Minibinder designs against the Peptoniphilus P27 family phage terminase small subunit

Target sequence (possibly one domain of the protein): MEKKKDEKAYKRDINRMMKQVGTYNKSFEITINTFAKLLYDYQETLAMFEKTGGNVVISHTNKNGSTNIIKNPLYQSIEKMRADIITYARELGLTPAGLKKLNQELQEEKESPLDSILEKLQ

Starting binder: SLSEPVVKLRVDIADIALEHEFDQFLAENGGLSEKEVRRARRKHDKAAKKYLKNLRKWLRKQVQ

Here is the predicted structure of the unmutated complex.
């Protein structure tokens, strides 16, 4: 059974990861706290999205009987949280150099959309 | 040393980054048909699975 992290566990793991890569500094403490909360909230929102069917779009029927297709608000939140998570990870030094370097070592093979995507993570 | 929870967090961040890039791809290419979106999703998922598998393997070597 997969164990969910709580907010304090995320904070502990972020601290460990930053110390490992050499980016930890006390001046980041507020950002680290916010990032930990964001990761926890993302985990919970994603779980709720999946629990309620995992539908990117949902139908909504108005009082007059008309049915509209709207984007699922949970999915909208998930998209924004992903963008924010990457922003915080970048600010804390936890993205692109390591990922880009690893991708370069793995890129001796055929071209793929992943290659293009990873270059954008700069 | 890297613990397994830290390895998982690093893999989760990479997974989120890959999904974010696919979100951006769709936003930039709003004229794609459902068939084209499904094809792009399959290609993305295949590449992402390979990348995350290799990243996890590499990170576990660092844990020793």
């Amino acid at each position: 059974m997969e164990k969910k992290k709580d907010e304090k566990a995320y904070k502990r793991d972020i601290n460990r990861m930053m110390k490992q890569v050499g980016t930890y500094n006390k001046s980041f403490e507020i950002t680290i706290n916010t990032f930990a909360k964001l990761l926890y909230d993302y985990q919970e929102t994603l779980a709720m999205f999946e629990k309620t069917g995992g539908n990117v779009v949902i139908s909504h029927t108005n009082k007059n009987g008309s049915t509209n297709i709207i984007k699922n608000p949970l999915y909208q939140s998930i998209e924004k949280m992903r963008a924010d998570i990457i922003t915080y990870a970048r600010e804390l030094g936890l993205t692109p150099a390591g990922l880009k370097k690893l991708n370069q070592e793995l890129q001796e093979e055929k071209e793929s959309p992943l290659d293009s995507i990873l270059e954008k993570l700069q | 040393s890297l613990s397994e929870p830290v390895v998982k967090l690093r893999v989760d961040i990479a997974d989120i980054a890959l999904e974010h890039e696919f979100d951006q791809f769709l936003a930039e290419n709003g004229g794609l048909s459902e068939k084209e979106v499904r094809r792009a999703r399959r290609k993305h998922d295949k590449a992402a699975k390979k990348y995350l598998k290799n990243l996890r393997k590499w990170l576990r070597k660092q844990v020793q």

All structures and binding changes described here are computed predictions, not measurements.

1. D12R, in the binder's first helix, was predicted to bind worse than the starting sequence. D12 had made no consistent contact, and the arginine only grazed target Y42 and L46. The reversed charge found no partner, though the contacts did not fully explain the loss. The starting sequence remained the baseline.

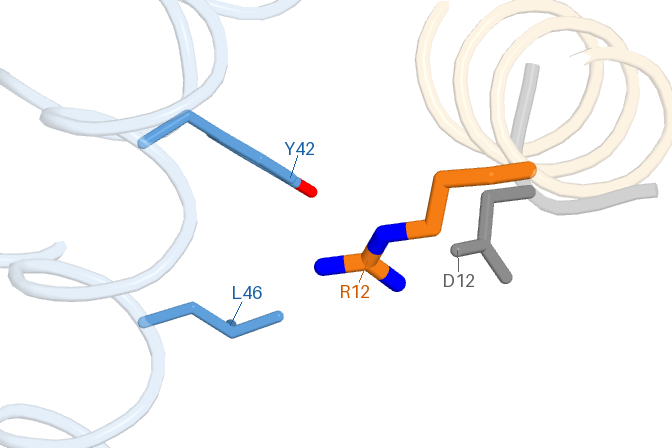
D12R beside target Y42 and L46, with the old side chain gray, the new one orange and target residues blue. In every panel, a dashed line is a polar contact in that particular model; a bond that most other predictions lack is treated as absent in the text.

2. P5E and H20R, both in the first helix, together gave a predicted loss and were dropped. Binder P5 had formed a backbone hydrogen bond to target K5, whereas the glutamate made a salt bridge with target R16 but also sat near the like-charged D13. Binder R20 lay against target A83, as the histidine had. The binder shifted, and neither substitution could be blamed alone.

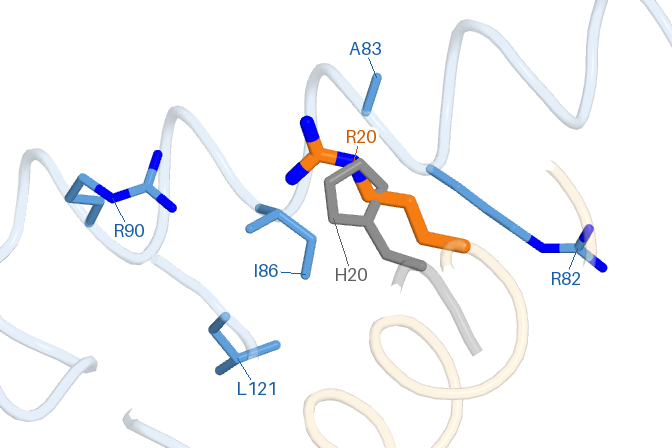
H20R with target R82, A83, I86, R90 and L121.

3. R10L, in the first helix, left predicted affinity essentially unchanged. The leucine kept the arginine's contact with target M17 and added L99. In a shifted pose, binder V6 reached target Q20, and binder W58 met target N103 and L106. These added contacts brought no clear advantage, so the baseline stayed.

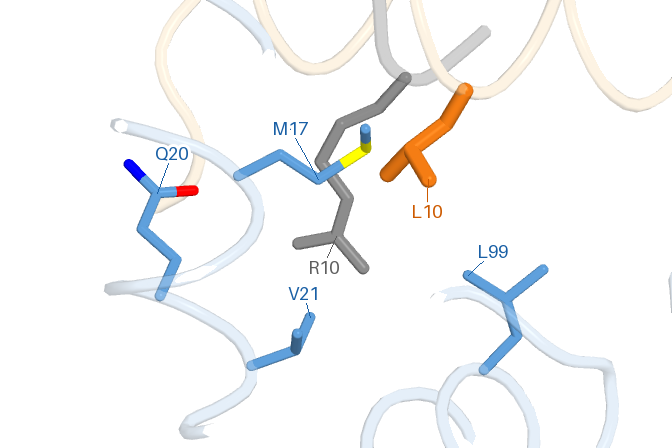
R10L with target M17, Q20, V21 and L99.

4. L55Y, in the second helix, was expected to enhance affinity. The leucine had no lasting contact, while the tyrosine rested against target L99, suggesting that the larger ring could reach a hydrophobic surface the leucine missed. Binder D23 lost its hydrogen bond to target Y75, but the design still became the baseline.

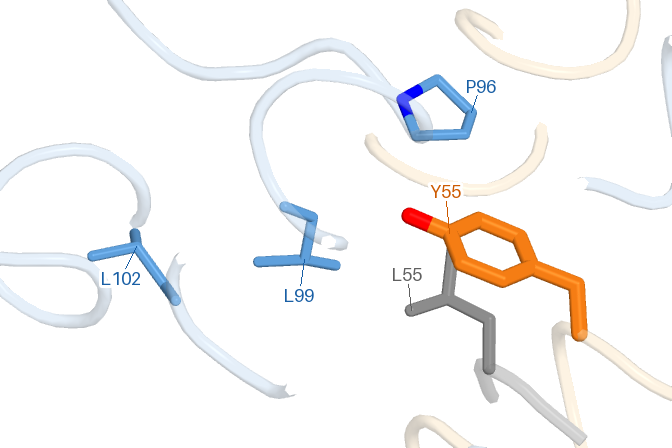
L55Y with target P96, L99 and L102.

5. Adding L2F and V63P, in the loops at either end of the binder, produced a better predicted binder. F2 lay against target Q20 as the leucine had, and position 63 stayed clear of the target with either side chain. The hydrogen bond from binder D23 to target Y75 returned. The gain could not be assigned to one substitution, and both were carried forward.

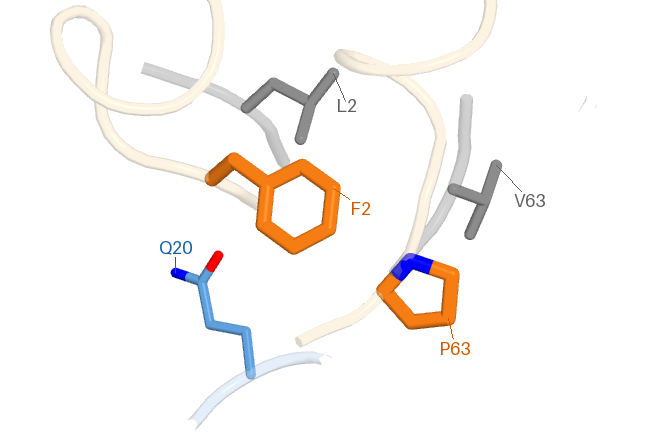
L2F and V63P, with target Q20.

6. K43M with Y55M, both in the second helix, made little difference to predicted binding and was not kept. Binder K43 had only brushed target E111, whereas M43 packed against I117 and K120. Binder Y55, which in this baseline sat on target P96 and L102, gave way to a methionine that merely skimmed L102. Binder Y51 lost target L99, and binder E21 traded target I117 for L114, while binder L18 and F25 picked up target P113 and L118. New packing near the target's C-terminus may have offset the lost ring.

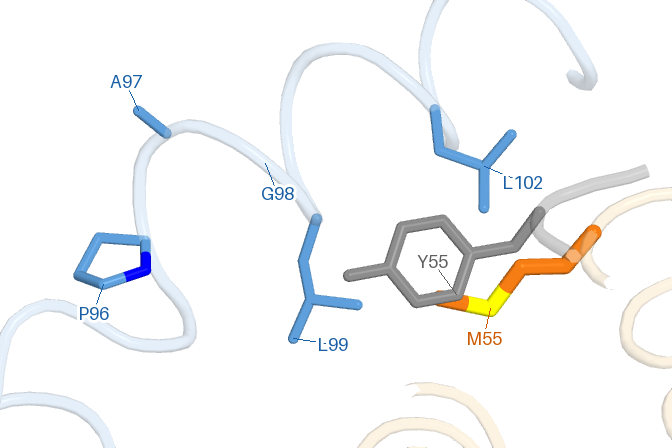
Y55M with target P96, A97, G98, L99 and L102.

7. F2N and F25V were predicted to bind about as well as the baseline, which was retained. In the N-terminal loop, asparagine replaced the ring's packing on target Q20 with a hydrogen bond, and binder S1 added a backbone hydrogen bond to the same residue. In the first helix, F25 had rested on target P113, while the smaller valine just reached L121. Binder I13 gained contact with target F35. Either both rings were dispensable here or the effects cancelled.

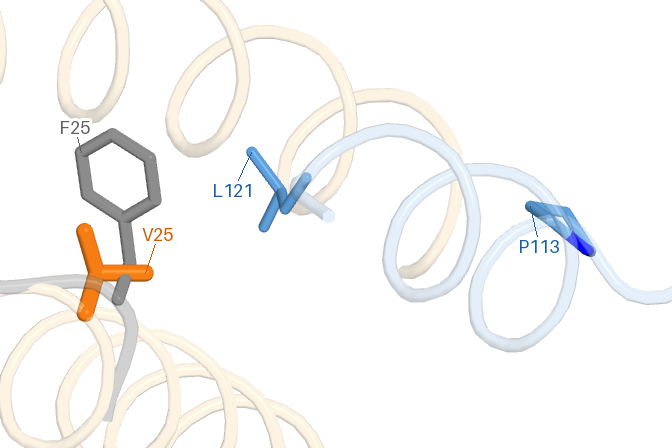
F25V with target P113 and L121.

8. L9G was expected to reduce affinity sharply and was rejected. From the first helix, L9 had packed among target Y10, D13, I14 and M17. Glycine held none of these contacts, and the binder adopted a different pose. The leucine probably served as an anchor, and glycine may also have weakened the helix.

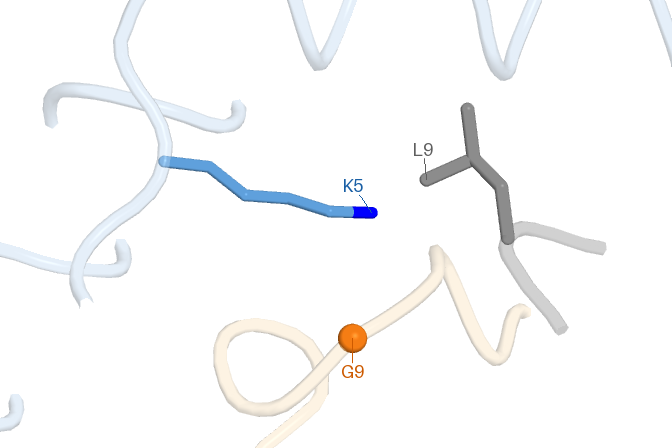
L9G with target K5, showing the old binder laid onto the new pose.

9. Reverting the tyrosine with Y55L gave a poorer predicted binder, so Y55 stayed. The ring's contacts with target P96 and L102 disappeared, and leucine made no stable replacements. Binder K8 also lost target E2. This agreed with design 4, again suggesting that leucine could not span the gap to the target.

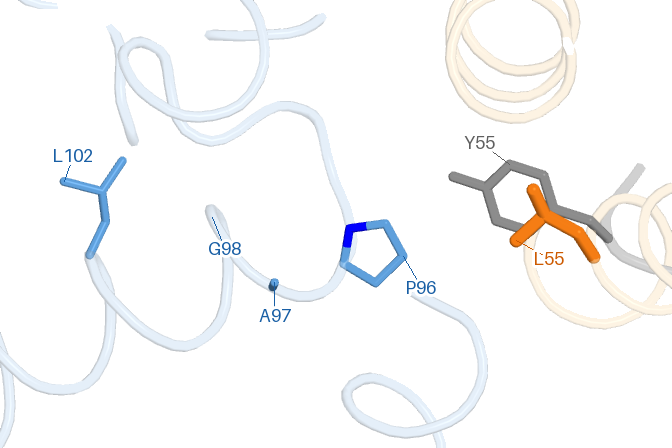
Y55L with target P96, A97, G98 and L102.

10. I16H, in the first helix, was predicted to destabilize the complex severely and was discarded. The isoleucine had nestled among target Y42, R82, I85 and I86. With histidine, the binder could not be placed reliably, so no new contacts could be read. A flat, polar ring was probably a poor match for this largely hydrophobic pocket.

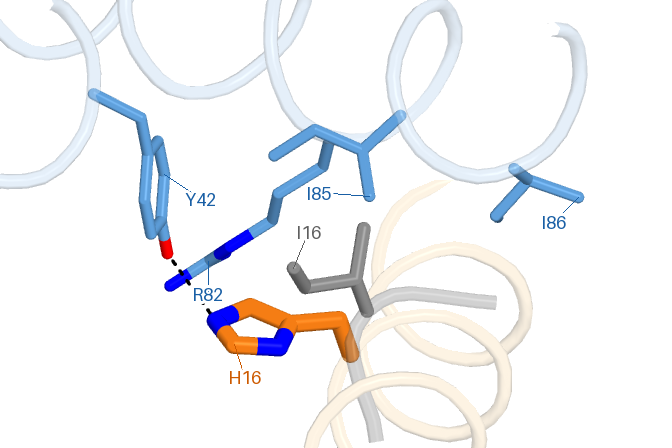
I16H with target Y42, R82, I85 and I86.

11. P5K brought a predicted loss, leaving the baseline as it was. The backbone hydrogen bond to target K5 was gone, and the lysine lay near the positively charged target R16. Binder F2, K8 and E21 lost target Q20, E2 and I117, respectively. Repulsion may have contributed, but design 2 had also lost ground with the opposite charge here, albeit with a second substitution. Proline itself may have helped shape the start of the helix.

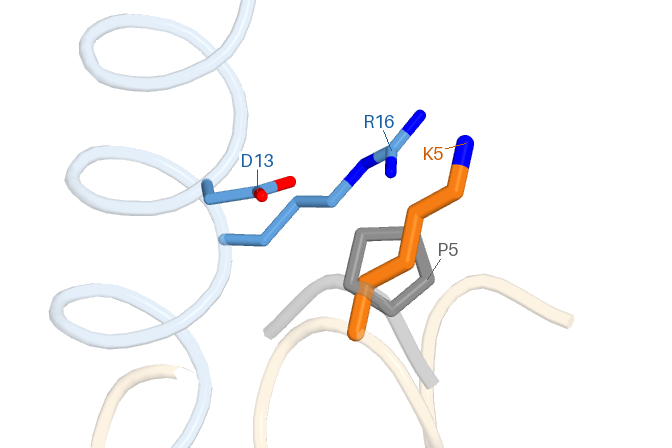
P5K with target D13 and R16.

12. Y55V was predicted to bind worse and was set aside. Valine kept contact with target L102 but not P96, and binder E21 lost target I117. Like leucine, it apparently covered too little of the surface that the tyrosine reached.

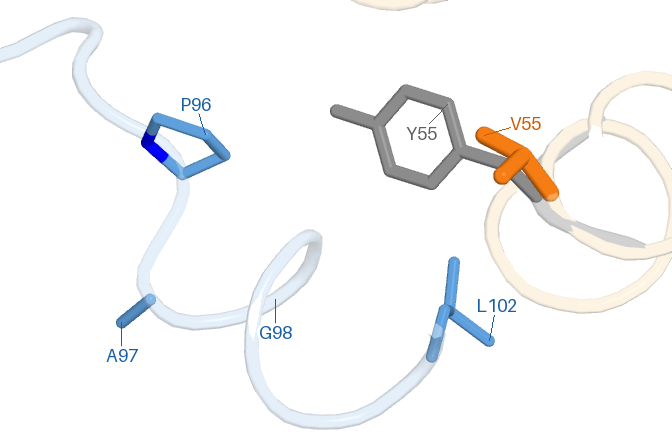
Y55V with target P96, A97, G98 and L102.

13. E21D, in the first helix, had no appreciable effect on predicted affinity and was not adopted. The glutamate had touched target I117, while the shorter aspartate had no regular partner. The hydrogen bond between binder D23 and target Y75 also lapsed, suggesting that neither interaction mattered much.

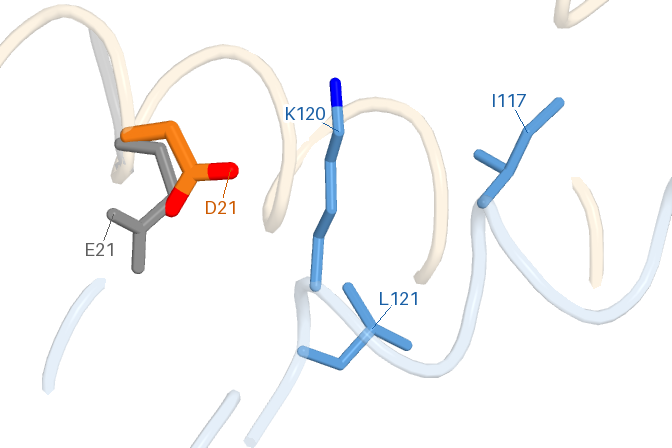
E21D with target I117, K120 and L121.

14. R10P with K43A caused a large predicted loss, and neither was kept. Binder P10 still touched target M17, as the arginine had, while A43 gave up the lysine's marginal contact with target E111. The binder shifted, with its F2 leaving target Q20 and its V6 leaving target R16 and M17. A proline within the first helix could have distorted it, making R10P the likelier cause, although this was not tested alone.

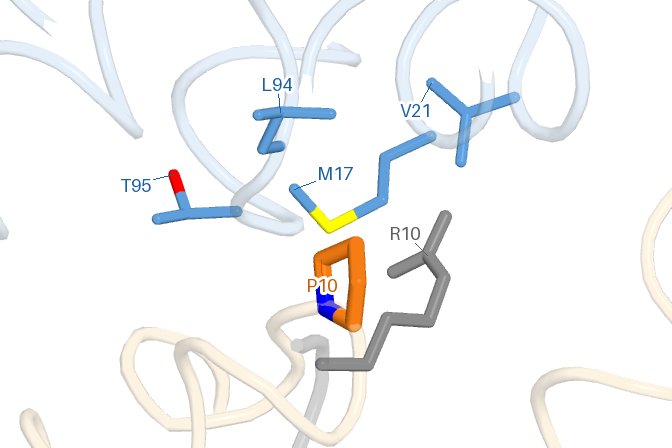
R10P with target M17, V21, L94 and T95.

15. R10L, now on the baseline carrying F2, Y55 and P63, was expected to enhance affinity greatly. Where arginine had packed only on target M17, leucine joined M17, L94 and L99, a hydrophobic cluster that likely suited an uncharged side chain. As the pose shifted, binder F2 gained target V21, and binder S3 formed backbone and side-chain hydrogen bonds with target Q20. Binder K8, L9 and E21 lost target E2, I14 and I117, respectively. The same substitution had been neutral in design 3, so its benefit apparently depended on one or more of the intervening changes. This design became the baseline.

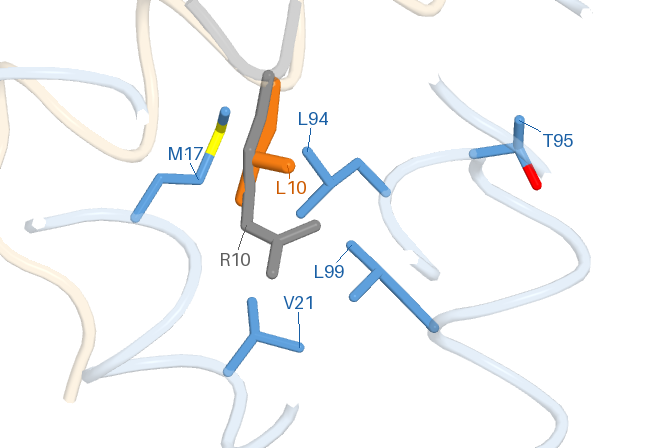
R10L with target M17, V21, L94, T95 and L99.

16. K8F, in the first helix, was neither a predicted gain nor a loss, and the lysine stayed. Neither side chain engaged the target consistently, so the added hydrophobic ring seemingly had nothing to pack against.

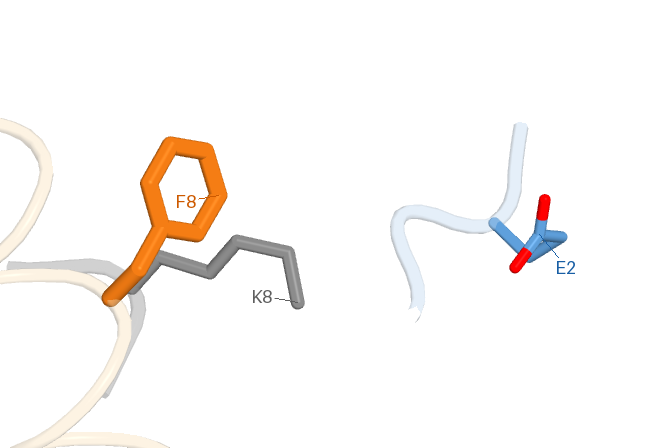
K8F with target E2.

17. L59V, in the second helix, left predicted binding much the same and was not carried forward. Both side chains only grazed target L99. Binder L9 regained target I14 while binder L10 lost target L94, an exchange with no evident net effect.

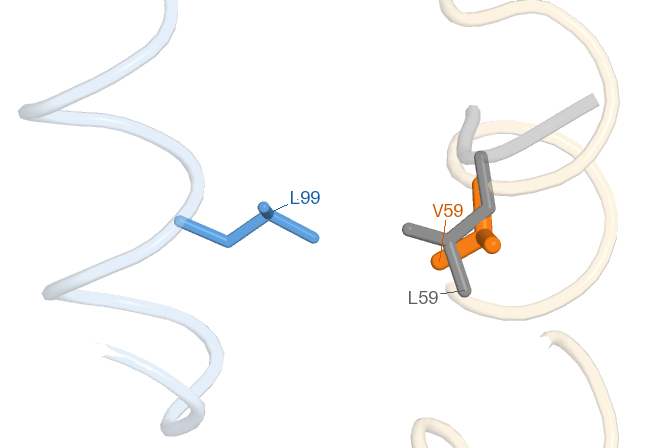
L59V with target L99.

The best design was design 15, combining L2F, R10L, L55Y and V63P. It was a far better predicted binder than the starting sequence, with a confidently modelled interface.

Final binder: SFSEPVVKLLVDIADIALEHEFDQFLAENGGLSEKEVRRARRKHDKAAKKYLKNYRKWLRKQPQ

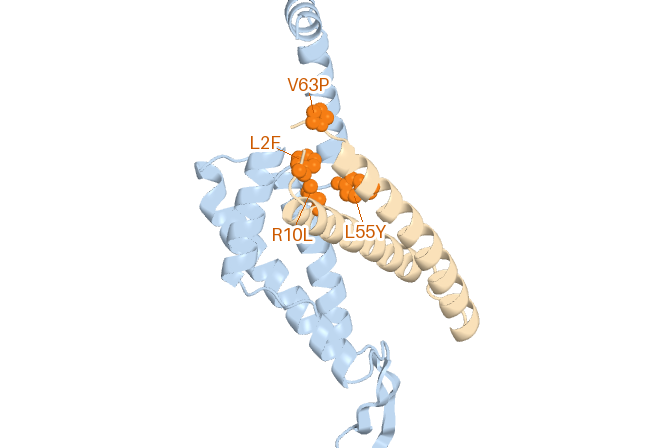
The final complex, with the target pale blue, the binder pale orange and the side chains that differ from the start as orange spheres.

For this target, the predictions favored aliphatic side chains along one face of the binder's first helix: L9 against target Y10, D13 and M17, I16 among target Y42, R82, I85 and I86, and, in the improved background, L10 against target M17, L94 and L99. On the second helix, they favored tyrosine over leucine or valine at position 55, next to target P96. The final model also had binder I13 on target M17 and F35, binder W58 on target L99 and K100, hydrogen bonds from binder S3 to target Q20, and a salt bridge from binder D23 to target R82, though these binder positions were never varied.

The predictions argued against glycine at binder position 9, histidine at 16, arginine at 12 and lysine in place of P5. Proline at 10 and glutamate at 5 were also suspect, though each was tried only in a pair. The substitutions at binder positions 8, 21 and 59, on the margins of the interface, offered no predicted benefit.